# Substitutions in a minibinder against a Bacteroidota outer membrane β-barrel protein

The target is an outer membrane protein β-barrel domain-containing protein from Bacteroidota: MQMKPVMNRVLLACAVFGLLSISKVSAQFEGTVGMGIHAGYGAGISSPGVGAHLHYYHTNNVRFVPSFSYFPERKGTGMWMADADAHYLLPVSITASLYPIAGIHYSNWKYSAGQASEMLVEEWTKHRAGINLGLGFQHDIAYRVRANFELKYQFIKDYSQVVFMAGFGFWL

The starting design is a 73-residue, two-helix minibinder: MSREELIRMYERNIRTLRRLLREAREELEEVRRRIEENGDDEEDRMMAEMLEVFIAMLEVMIDVLEAALRELQ

The two are predicted to dock like this:
Amino acid sequence: MQMKPVMNRVLLACAVFGLLSISKVSAQFEGTVGMGIHAGYGAGISSPGVGAHLHYYHTNNVRFVPSFSYFPERKGTGMWMADADAHYLLPVSITASLYPIAGIHYSNWKYSAGQASEMLVEEWTKHRAGINLGLGFQHDIAYRVRANFELKYQFIKDYSQVVFMAGFGFWL
Amino acid sequence: MSREELIRMYERNIRTLRRLLREAREELEEVRRRIEENGDDEEDRMMAEMLEVFIAMLEVMIDVLEAALRELQ
């Protein structure tokens, strides 16, 4: 006894649609990209800064986070920094996650020497690199919108510092 | 998410963090042994400081999650 041809087509369409829907959900986390902005404070620079970051989800629990931050010159010292961090996401509710942070750090510090603006402009830079360790908290506050709060310790030979960060972002 | 699913999630997270904590403590002990045997060099001193900070962070995270787990049970 044959099934009706219309019933077979409907069942096939439902199966294909279901598979495509499942695939979309899976792809939304792994390989998902997000972006955001942040403000922070570095204890070593003793100054606030602002920056931007990208989130790339390698898996549902592991994301990679390149970022760039700029700390405007204050009292003769300014800095920009670039970081590449990994986060291990530990969900603690439907809308919140806690995550340890590990990463690498590069910064460029600009120093303005004493009386440079009077006669000569003396400016030199110092490059620093190191390791980041920290912890963070994410709260999903609206559709595709998140808030992140991070405390990081940057281990730099002779210049280690603590950085606080708070930011907002969205998923693409 | 059911209460039982949330409890299992916290238990899994705590197990992961305790494994990381154990591994970090073992590495710290190895670094301290190297310093004691071979003298204090700057690279080993920095590694020990990094591990001490990491251990403290892991301990805080575990304490927070255990407190939350107790509230669920």

The site is a largely hydrophobic surface on the target's β-strands. Binder helix 1 starts against target Leu90, Pro91 and Val92, while helix 2 lies across Leu98, Pro100, Ile131, Leu133, Gly134, Leu135, Tyr153 and Phe155. A neighbouring target loop carries Lys157 and Asp158. All structures and binding changes here are computed, not measured.

Each trial modifies the incumbent, the best design so far, and only improvements are carried forward.

## 1. L6V

Binder Leu6, in helix 1, has no consistent target contact. Valine is predicted to diminish binding, and the variant cannot be placed reliably on the target. Valine's poorer helix propensity may be responsible, and Leu6 stays.

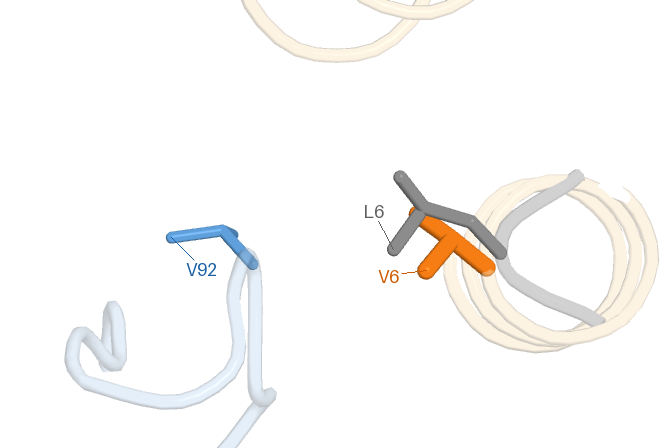
L6V overlaid on the earlier pose near target Val92, with the old side chain gray, the new one orange and the target blue. Throughout, dashed lines are the polar contacts of just the one model drawn; the text counts only contacts that most of the models share.

## 2. R12E

Binder Arg12, also in helix 1, lacks a regular partner on the target. The glutamate variant is expected to be a stronger binder and becomes the incumbent. Glu12 makes no lasting contact either, but the binder repositions, adding packing of its Glu49 against target Tyr153 and its Ala68 against target Val92. The charge reversal seems to act indirectly.

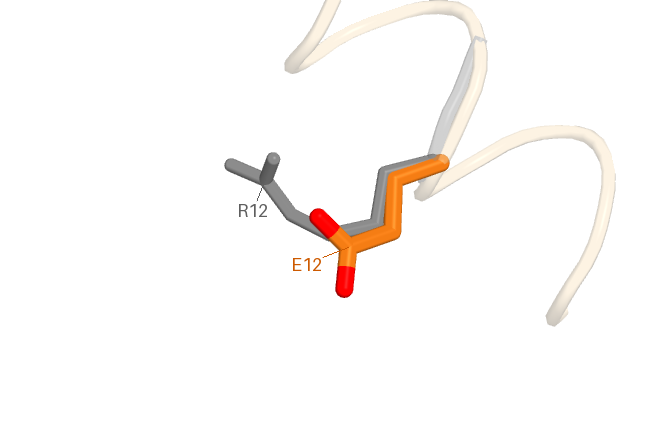
R12E with the old binder overlaid on the new pose and no target residue near enough to draw.

## 3. A68Y

Binder Ala68, late in helix 2, now rests against target Val92. Tyrosine is predicted to diminish binding sharply, so alanine stays. No dependable complex emerges, plausibly because an aromatic ring cannot fit where a methyl group sat.

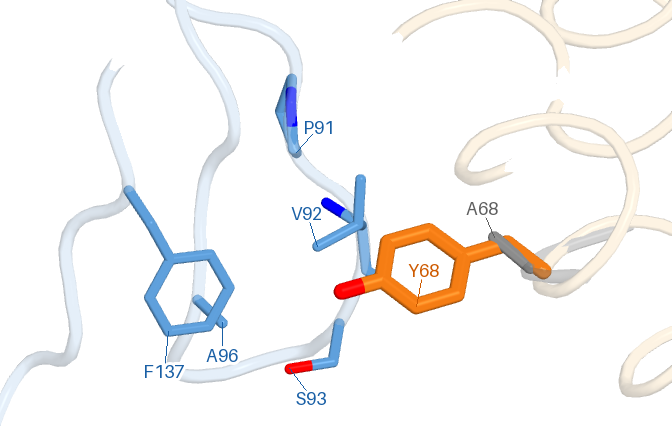
A68Y overlaid on the earlier pose, with target Pro91, Val92, Ser93, Ala96 and Phe137.

## 4. M57F

Binder Met57, midway along helix 2, covers target Leu133, Gly134 and Leu135. With phenylalanine, the design is expected to be a much weaker binder and is dropped. Its placement is uncertain. Glycine's lack of a side chain probably leaves a hollow that flexible methionine can follow and a rigid ring cannot.

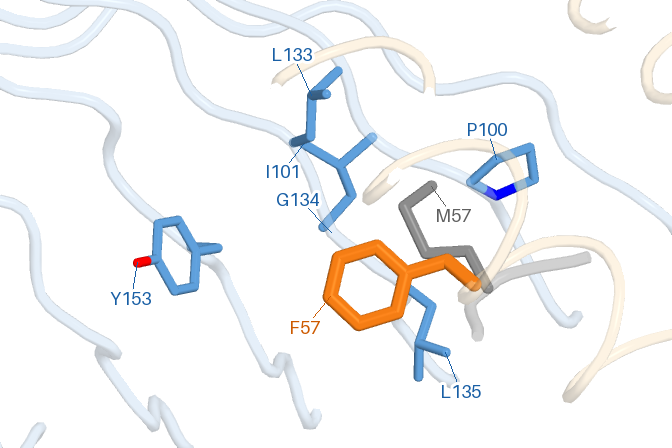
M57F among target Pro100, Ile101, Leu133, Gly134, Leu135 and Tyr153.

## 5. E43D/M47N

Binder Glu43 and Met47, early in helix 2, have no persistent target contacts. The pair of substitutions is predicted to boost binding, and both join the incumbent. Neither new residue engages the target consistently, so the contacts do not explain the gain or show which substitution matters.

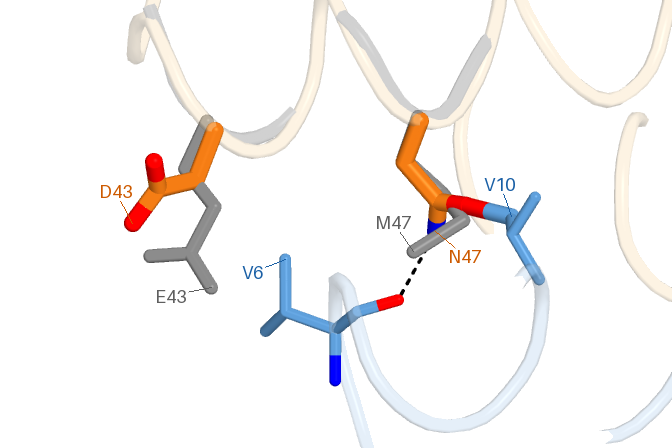
E43D/M47N near target Val6 and Val10, with the old binder overlaid on the new pose.

## 6. V60L/M61L

In helix 2, binder Val60 touches target Leu135, and binder Met61 touches target Leu98, Pro100 and Leu135. The double substitution is predicted to diminish binding greatly and is discarded.

The leucines keep the same partners, but the binder moves. Its Met9 gains target Pro91, and its Tyr10 gains packing and a backbone hydrogen bond with target Val92, while its Val64 and Ala68 lose Val92. The altered shapes may lever the end of helix 2 away, though neither substitution can be blamed alone.

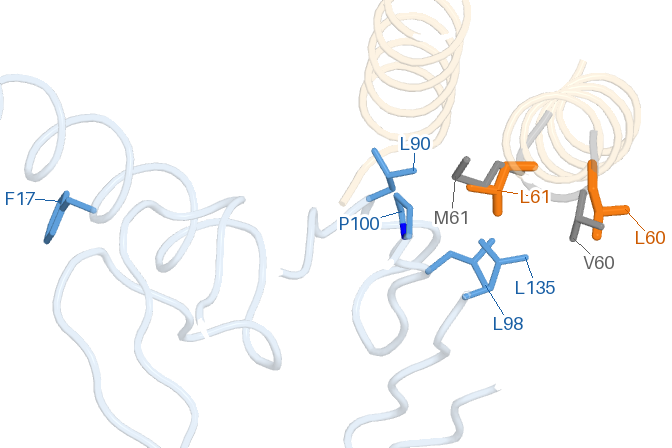
V60L/M61L with target Phe17, Leu90, Leu98, Pro100 and Leu135.

## 7. E49R

Binder Glu49, in helix 2, hydrogen-bonds to target Tyr153 and lies against both that ring and Phe155. Arginine is predicted to boost binding and is carried forward. The pose adjusts, with Arg49 keeping the same interactions. Its long, positively charged side chain may suit the aromatic faces better than a carboxylate does.

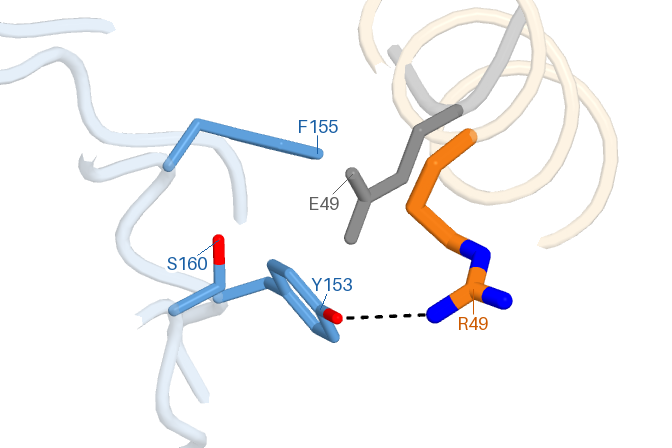
E49R beside target Tyr153, Phe155 and Ser160.

## 8. F54L

Binder Phe54, in helix 2, began against target Leu133 but now meets Val10 and Cys14 in the target's N-terminal segment. Leucine is predicted to leave binding about the same, so the incumbent stands. Leu54 holds no regular contact, suggesting that those interactions contribute little.

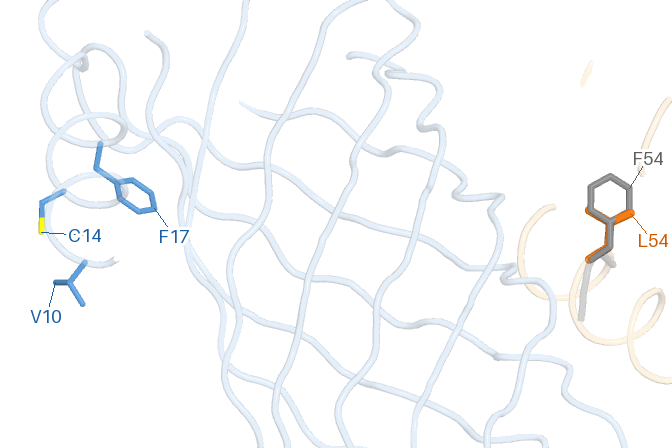
F54L with target Val10, Cys14 and Phe17.

## 9. R49W

Binder Arg49 lies across target Tyr153 and Phe155, hydrogen-bonding to the tyrosine. The tryptophan variant is expected to be a far weaker binder, and Arg49 stays. No reliable pose is found. Since glutamate and arginine both fit, the position probably needs a flexible chain with a polar tip.

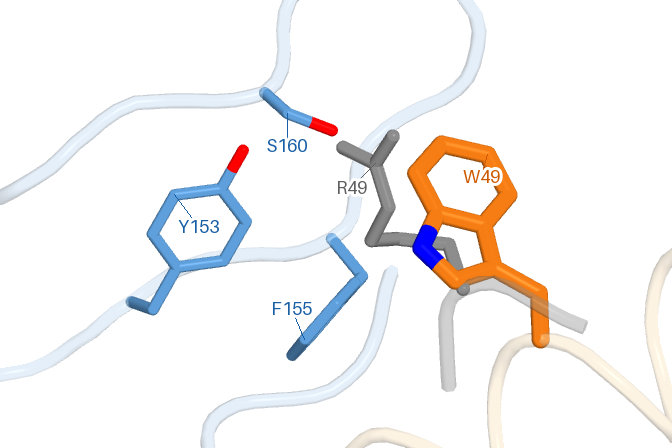
R49W beside target Tyr153, Phe155 and Ser160.

## 10. D43G/F54Y

Binder Asp43 has no steady partner, while binder Phe54 touches target Val10 and Cys14. Predicted binding is essentially unchanged, and neither substitution is kept. Gly43 remains unengaged. In a shifted pose, binder Tyr54, Asn47 and Leu51 meet target Ala15, Asn8 and Leu11, respectively. These N-terminal contacts may be worth little, or glycine's cost to the helix may offset them.

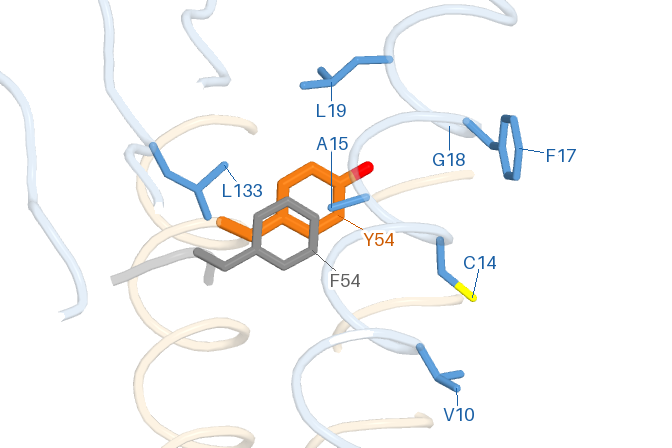
F54Y with target residues including Val10, Cys14, Ala15 and Leu133.

## 11. T16H/E42D

Binder Thr16, in helix 1, touches target Gly18, and binder Glu42, in helix 2, sits near the like-charged target Asp158. The variant is expected to bind about as well as the incumbent and is set aside. Neither new residue has a lasting contact. Lost packing and relieved repulsion may cancel, or both may be minor.

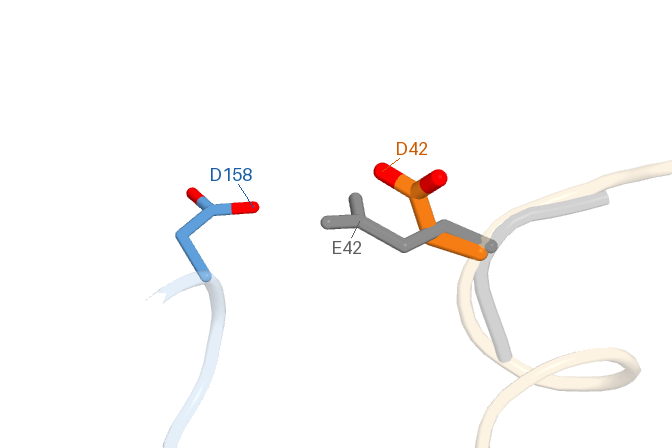
E42D near target Asp158.

## 12. M9L

Binder Met9, in helix 1, currently leans on target Ile22. Leucine makes no clear difference to predicted binding, so Met9 remains. Leu9 only grazes target Val25 and Pro91, which suggests that the Ile22 contact is dispensable.

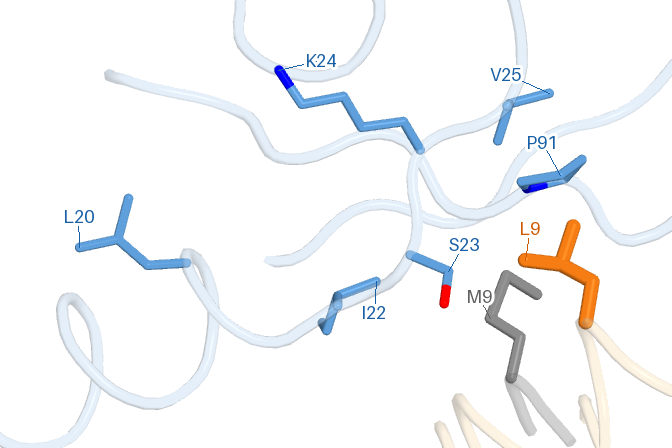
M9L with target residues including Ile22, Val25 and Pro91.

## 13. M50S/L51M

In helix 2, binder Met50 nestles against target Met7, Ile131 and Phe155, while binder Leu51 just brushes that Met7. Together the substitutions are predicted to diminish binding severely, and they are dropped.

The binder shifts, and Ser50 keeps target Phe155 but loses Ile131 and Met7. Both new residues meet target Arg9, and binder Leu20 gains target Val16. Small, polar serine probably covers the hydrophobic strand surface poorly, although this trial does not isolate it.

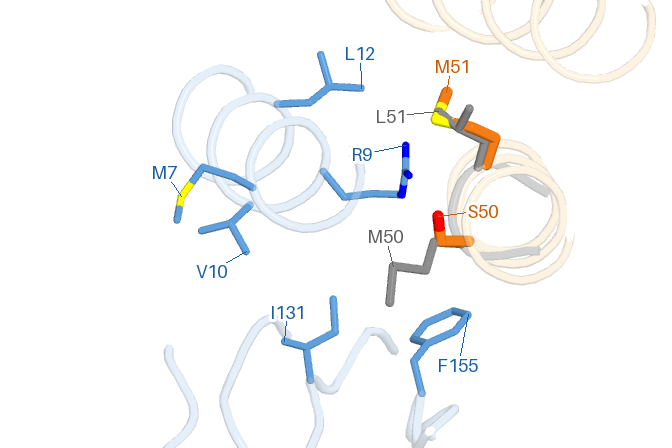
M50S/L51M with target residues including Met7, Arg9, Ile131 and Phe155.

## 14. V31M

Binder Val31, late in helix 1, makes no sustained target contact. Methionine is predicted to be roughly neutral for binding and is not adopted. The pose moves, but Met31 finds no partner either, as befits a position outside the interface.

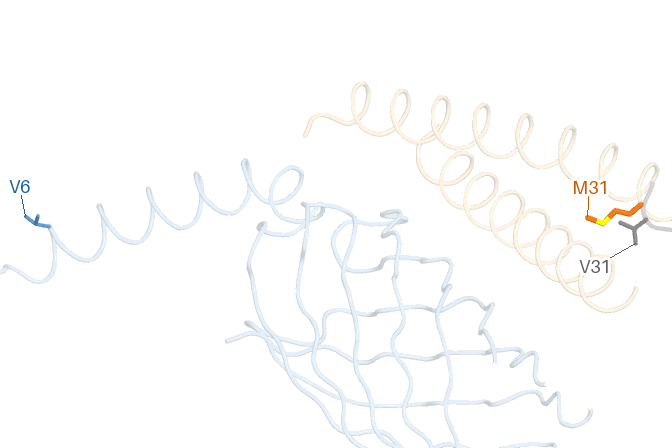
V31M near target Val6.

## 15. Y10I/N47M

Binder Tyr10, in helix 1, now hydrogen-bonds to the backbone of target Pro91, and binder Asn47 skims target Lys4. The variant is expected to be a stronger binder and becomes the incumbent.

Ile10 settles against target Val92, while the restored Met47 has no regular contact. As the pose shifts, binder Leu6 gains target Ser93 and binder Asn13 gains target Leu90. A compact aliphatic residue may seat helix 1 better than tyrosine does, even without the hydrogen bond, but the two substitutions are not tested separately.

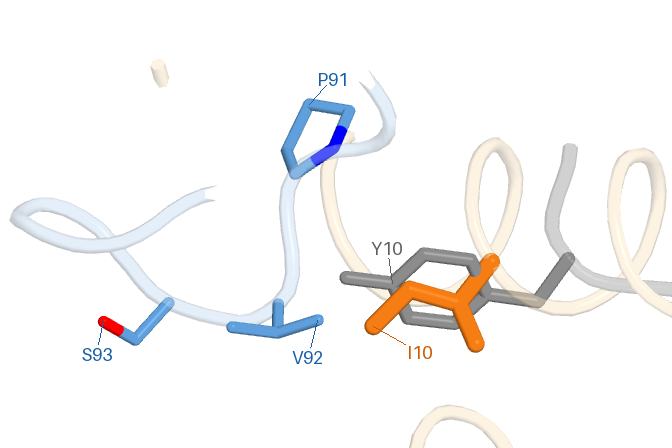
Y10I beside target Pro91, Val92 and Ser93.

## 16. E23L/D63A

Binder Glu23, in helix 1, and Asp63, in helix 2, both lack stable target contacts. Replacing them leaves predicted binding about level, so the incumbent holds. Leu23 and Ala63 are likewise unengaged, and extra hydrophobicity presumably offers little without a partner.

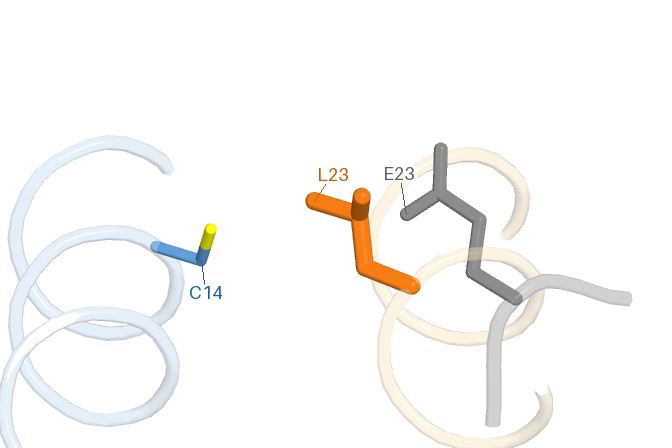
E23L near target Cys14.

## 17. E11K

Binder Glu11, in helix 1, has no consistent target partner. The lysine variant is expected to be a comparable binder and is not kept. Lys11 gains no contact, so this charge appears to matter little.

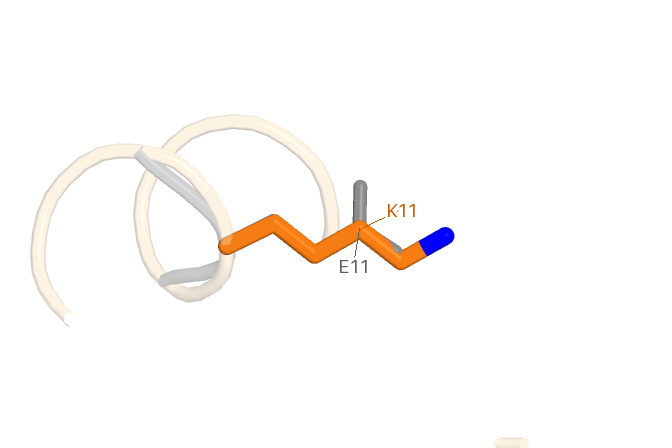
E11K with the old binder overlaid on the new pose and no target residue close enough to show.

## The resulting design and its lessons

The best design carries Y10I/R12E/E43D/E49R and is expected to be a much stronger binder than the start, with a confidently predicted interface: MSREELIRMIEENIRTLRRLLREAREELEEVRRRIEENGDDEDDRMMARMLEVFIAMLEVMIDVLEAALRELQ

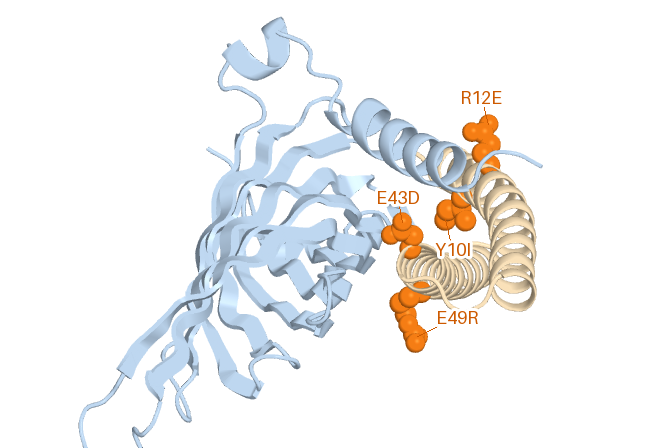
The whole final complex, with the target pale blue, the binder pale orange and side chains that differ from the start as orange spheres.

The predictions favor a helix 2 that lays flexible, nonpolar side chains across the strands. Binder Met46 and Met50 cover target Phe155, with Met50 also reaching Ile131. Binder Met57 lies over target Gly134 and its neighbours, and binder Met61 meets target Leu98, Pro100 and Leu135. Binder Val53, Val60 and Val64 complete this face, along with a small residue at 68. At binder position 49, arginine is the preferred partner among those tried for target Tyr153 and Phe155.

On helix 1, they favor nonpolar Leu6, Met9 and Ile10, together with Asn13, along target Leu90 to Ser93, though Ile10 is tested only in a pair. Binder Glu12 appears to help indirectly, and Asp43's own contribution is unresolved.

The predictions argue against bulky aromatics at binder positions 49, 57 and 68, valine at 6, and the pairs V60L/M61L and M50S/L51M. They give little reward for contacts with the target's N-terminal segment, and instead favor preserving the close fit to its hydrophobic strands.